# Substitutions in a minibinder against a Cytophagales STAS/SEC14 domain-containing protein

Target sequence: MQTLFSSAYLYIYLHRTTHPTLELHWLDFVPSADFRACIDELMRLARAHQAKALIADNRLLRALRQADLQWSGDVVFRGLSELGGQRFAAVESLDAMNRMGVQALVATVIPDTALTSQFFTTIEEARAWATAPL

Starting binder sequence: GLEEVLRLLGELAPLEAEEETLERLIAAYPPGMTKAAQKRFRKVERRADEVFDQVLNARKRYAAELEAMGLGPNQ

All structures and binding outcomes described here were predicted computationally, and none was measured.

## Binder helix 2 at target S32 and A63–R65

D49→W, in binder helix 2, was predicted to be strongly unfavorable for binding. The aspartate had rested against target P31 and S32, hydrogen-bonded to the S32 backbone and formed a salt bridge with target R65. The variant could not be placed reliably on the target, probably because a bulky, neutral indole cannot reproduce these polar interactions.

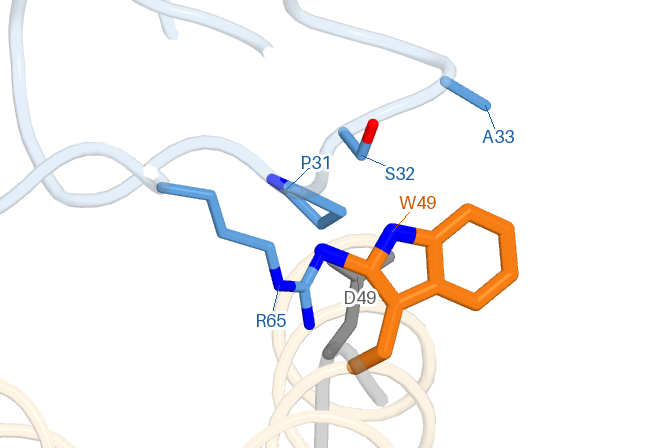
Binder D49→W near target P31, S32, A33 and R65, with the old side chain gray, the new one orange and target residues blue. In every panel, a dashed line is a polar contact in that particular model; the discussion ignores those that don't recur across predictions.

When introduced into helix 2 of the parent sequence (the best design so far), F52→M severely impaired predicted binding. The phenyl ring had lain against target loop residues A63, L64 and R65, whereas the variant had no dependable binding mode. Methionine is also hydrophobic, so the ring's flat, rigid shape may have mattered.

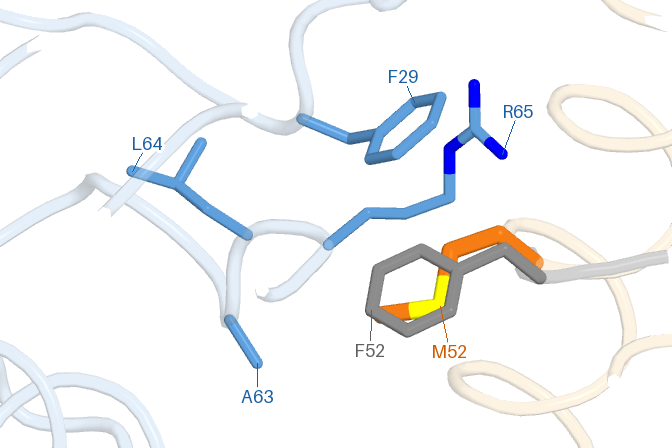
Binder F52→M near target F29, A63, L64 and R65.

With E45→F, the complex was expected to form far less readily. The glutamate had contacted S32 in a target helix, and its replacement left the binder's position uncertain. A large nonpolar ring may suit this polar spot poorly, although that contact hardly explains so large an effect.

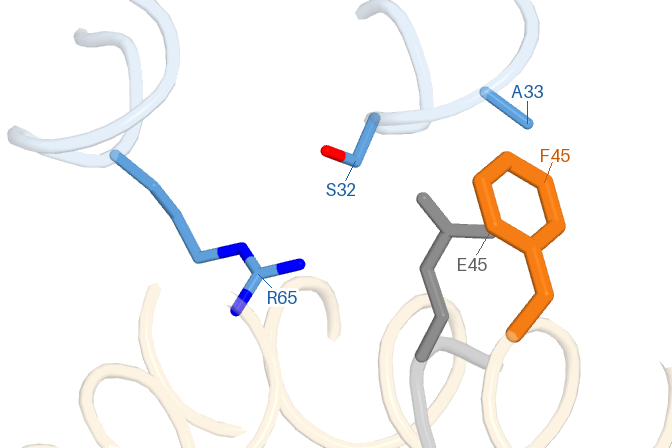
Binder E45→F, overlaid on the parent pose, near target S32, A33 and R65.

## Both binder helices, at target R65 and M97

E16→D, in binder helix 1, was computed to be highly unfavorable. E16 had formed a salt bridge with target R65, and no convincing complex emerged for the variant. Aspartate keeps the charge but is one methylene shorter, which suggests that reach was important.

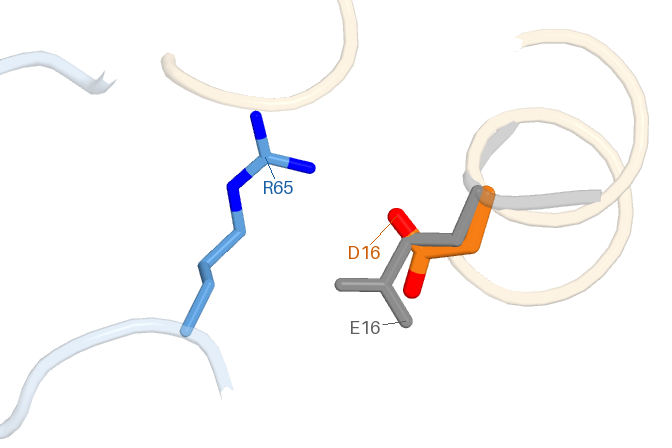
Binder E16→D, overlaid on the parent pose, near target R65.

Introducing F52→K greatly weakened predicted binding. A flexible cation replaced the ring that had covered target A63, L64 and R65, and the binder's placement became unreliable. Loss of aromatic packing would fit both this result and that for methionine, with repulsion from target R65 a possible further cost here.

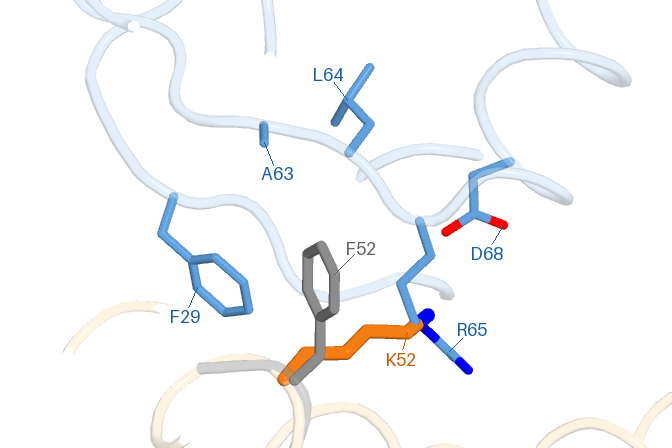
Binder F52→K, overlaid on the parent pose, near target F29, A63, L64, R65 and D68.

After R59→V in helix 2, the complex was predicted to form more readily. Arginine had only grazed target M97, whereas valine packed against it, plausibly because a compact nonpolar group suits methionine. Binder E45 also gained a hydrogen bond to target S32. This variant became the parent sequence.

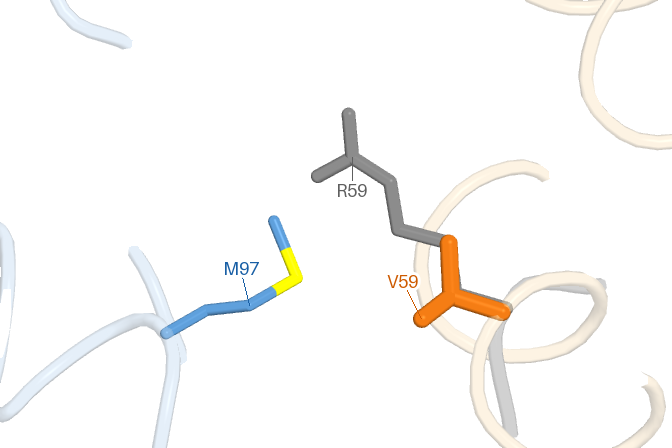
Binder R59→V near target M97.

E16→Y was strongly unfavorable for modelled binding. The salt-bridge partner of target R65 gave way to a neutral phenol, and no trustworthy arrangement of the chains was obtained. Tyrosine has ample length, so reach without charge appeared insufficient, though its bulk may also have interfered.

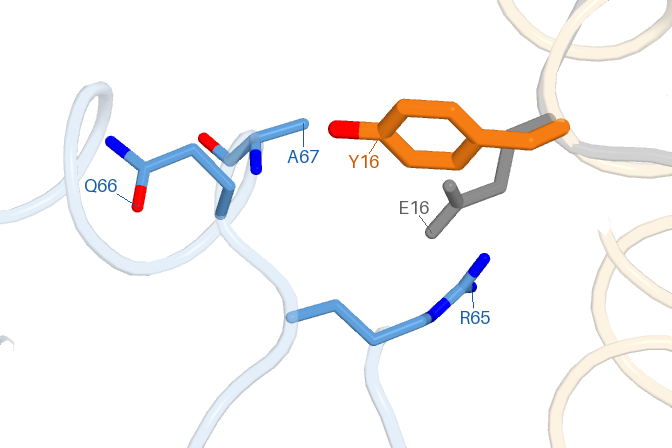
Binder E16→Y, overlaid on the parent pose, near target R65, Q66 and A67.

When placed in the parent sequence, E16→Q sharply impaired predicted binding. Glutamine nearly matches glutamate in size but cannot form its salt bridge with target R65, and the binding mode was again uncertain. Taken together, the variants at this position implied a need for both charge and length.

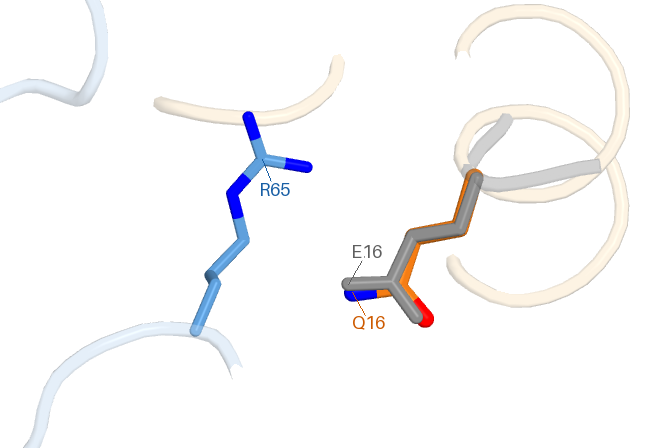
Binder E16→Q, overlaid on the parent pose, near target R65.

With E19→D in helix 1, the complex was expected to assemble much less readily. Binder E19 had also paired with target R65, and the variant lacked a well-defined placement. The shorter side chain presumably held its carboxylate too far from the arginine.

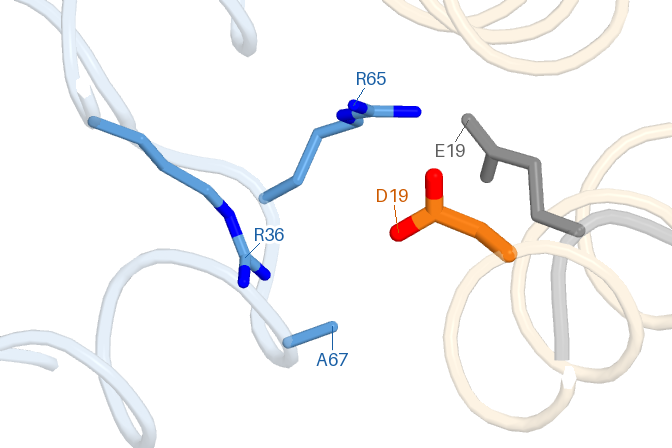
Binder E19→D near target R36, R65 and A67.

## Binder helix 2 along target R62–R65, D95 and M97

L56→W was predicted to be favorable. Leucine had contacted target R62, A63 and M97, whereas tryptophan lay against target R62 and D95 and hydrogen-bonded to D95. The indole's broad face and NH donor may suit these charged loop residues. Although binder D53 lost contact with target F29, and binder N57 lost its hydrogen bond to target R62, W56 was carried forward with V59.

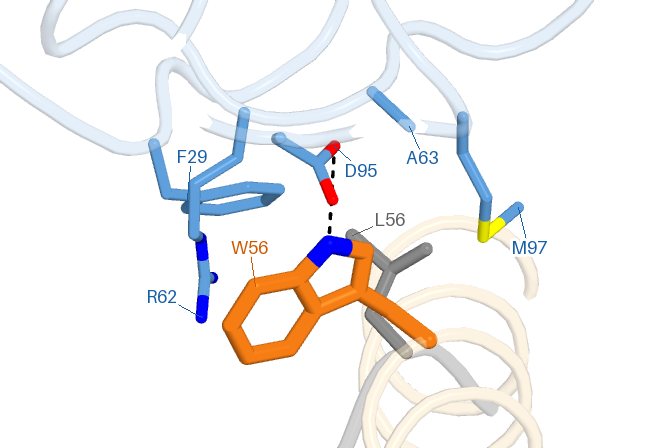
Binder L56→W near target F29, R62, A63, D95 and M97.

Introduced into this new parent sequence, F52→M severely weakened predicted binding. As before, removing the ring from target A63, L64 and R65 left no reliable complex. The gains at binder positions 56 and 59 evidently could not compensate.

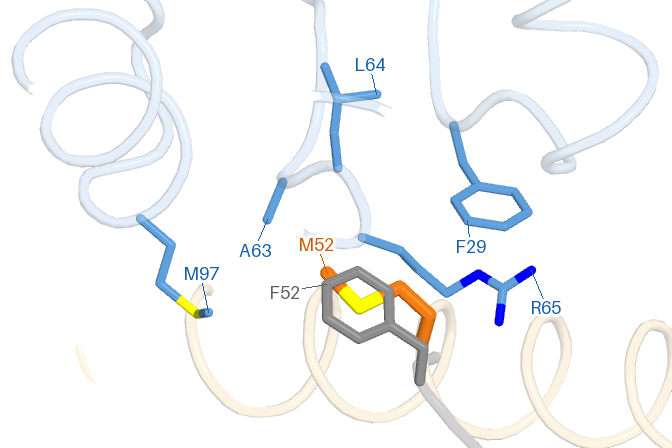
Binder F52→M near target F29, A63, L64, R65 and M97.

After V59→L, the complex was expected to form about as readily as before. Both side chains packed against target M97, suggesting that this hydrophobic contact tolerated a modest change in size. The parent sequence kept valine.

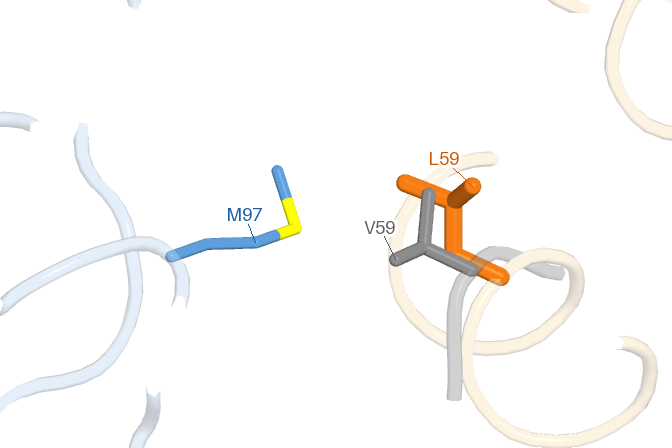
Binder V59→L near target M97.

D49→E was computed to be very unfavorable. Glutamate preserved the hydrogen bond to the target S32 backbone and the salt bridge with target R65, but no longer nestled against P31 and S32. Binder E45 also lost its hydrogen bond to target S32 and its contact with target A33. The extra methylene probably disturbed a close local fit.

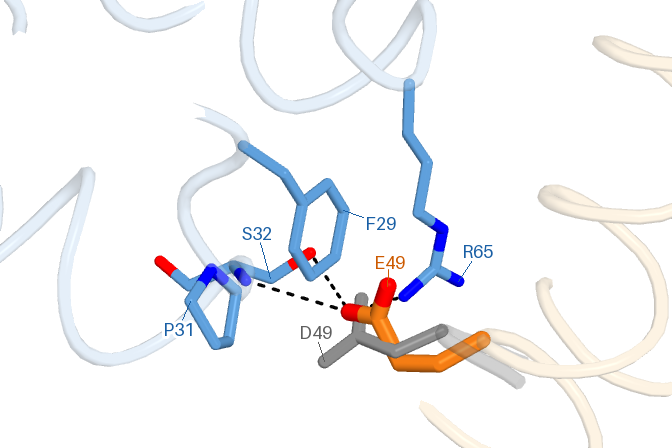
Binder D49→E near target F29, P31, S32 and R65.

When introduced into the binder, W56→V greatly impaired predicted binding. Valine touched target A63 but gave up the indole's contacts with target R62 and D95. Binder N57 regained its hydrogen bond to target R62, while binder K60 came near that like-charged residue. A small nonpolar side chain apparently offered this charged patch too little.

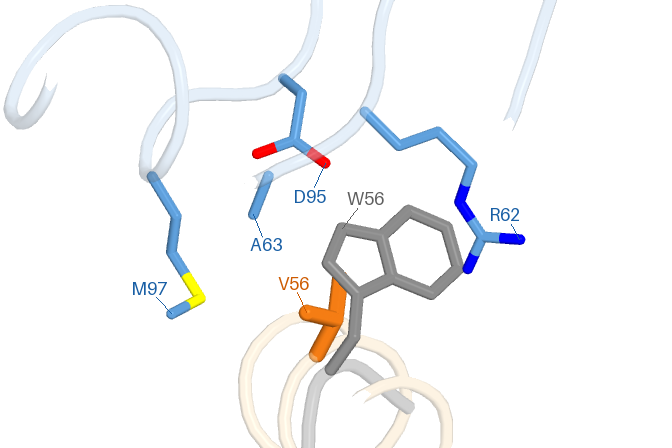
Binder W56→V near target R62, A63, D95 and M97.

With W56→H, the complex was predicted to form less readily. Histidine contacted target R62 and hydrogen-bonded to it, but the interactions with target D95 were lost. Continued engagement of R62 may explain why the penalty was smaller than for valine.

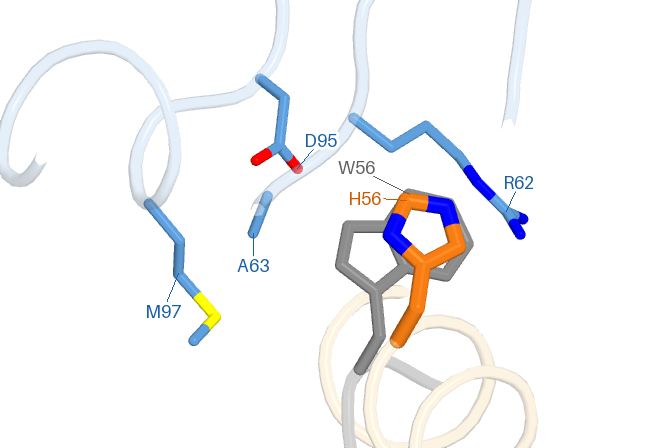
Binder W56→H near target R62, A63, D95 and M97.

W56→D was favorable for modelled binding. In place of the indole's packing and hydrogen bond, aspartate formed a salt bridge with target R62 and touched target A63. Binder F52 gained contact with target M97, and binder D53 regained contact with target F29 and added a backbone hydrogen bond with R62. These gains seemingly outweighed the new carboxylate's proximity to target D95 and the loss of contact between binder E45 and target A33. D56 entered the parent sequence.

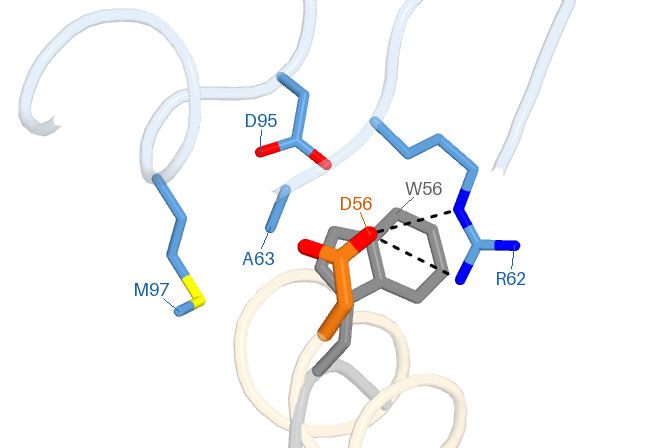
Binder W56→D near target R62, A63, D95 and M97.

Introducing D56→K drastically weakened predicted binding. The charge reversal removed the salt bridge with target R62, and the variant could not be positioned with confidence. Lysine might in principle have paired with target D95, but the result suggested that R62 dominated the local charge preference.

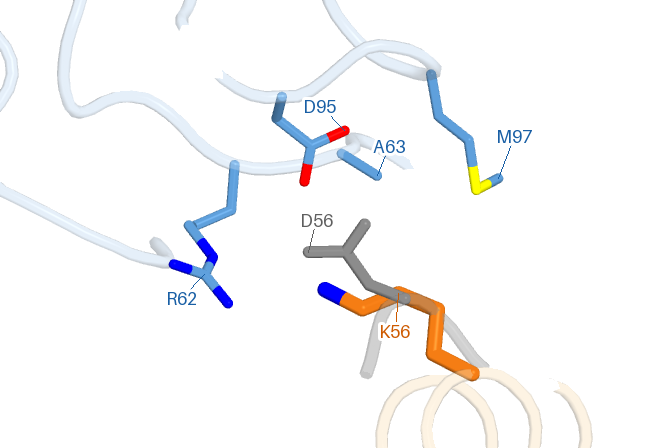
Binder D56→K near target R62, A63, D95 and M97.

## The interface as a whole

The best design carried L56→D and R59→V. It had a confidently modelled interface and was predicted to bind far better than the starting binder.

Final binder sequence: GLEEVLRLLGELAPLEAEEETLERLIAAYPPGMTKAAQKRFRKVERRADEVFDQVDNAVKRYAAELEAMGLGPNQ

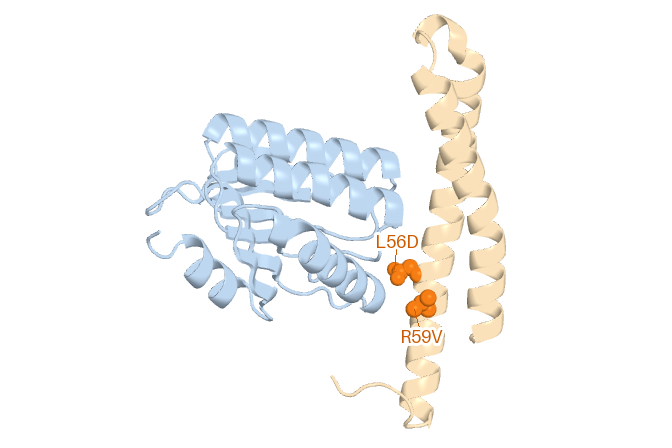
The final complex, with the target pale blue, the binder pale orange and side chains that differ from the start as orange spheres.

The predictions favored acidic binder residues around target R65 and R62. R65 was best served by glutamate at binder positions 16 and 19 and aspartate at 49, which also fitted against target P31 and S32. R62 paired with binder D53 and D56 and hydrogen-bonded with binder N57. At position 56, tryptophan was the next best residue tried.

For packing, the predictions favored phenylalanine at binder position 52 against target A63–R65, valine or leucine at 59 against target M97, and glutamate over phenylalanine at 45 beside target S32. Binder K60 formed a salt bridge with target D95 despite lying near R62, but like binder D53 and N57 it was never varied.

The changes to avoid in the binder, by these predictions, were neutral residues or altered side-chain length at 16 and 49, a shorter acid at 19, loss of the ring at 52, and lysine, valine or, less severely, histidine at 56. Around target R65, matching the charge was not enough, as every exchange between aspartate and glutamate carried a large predicted cost.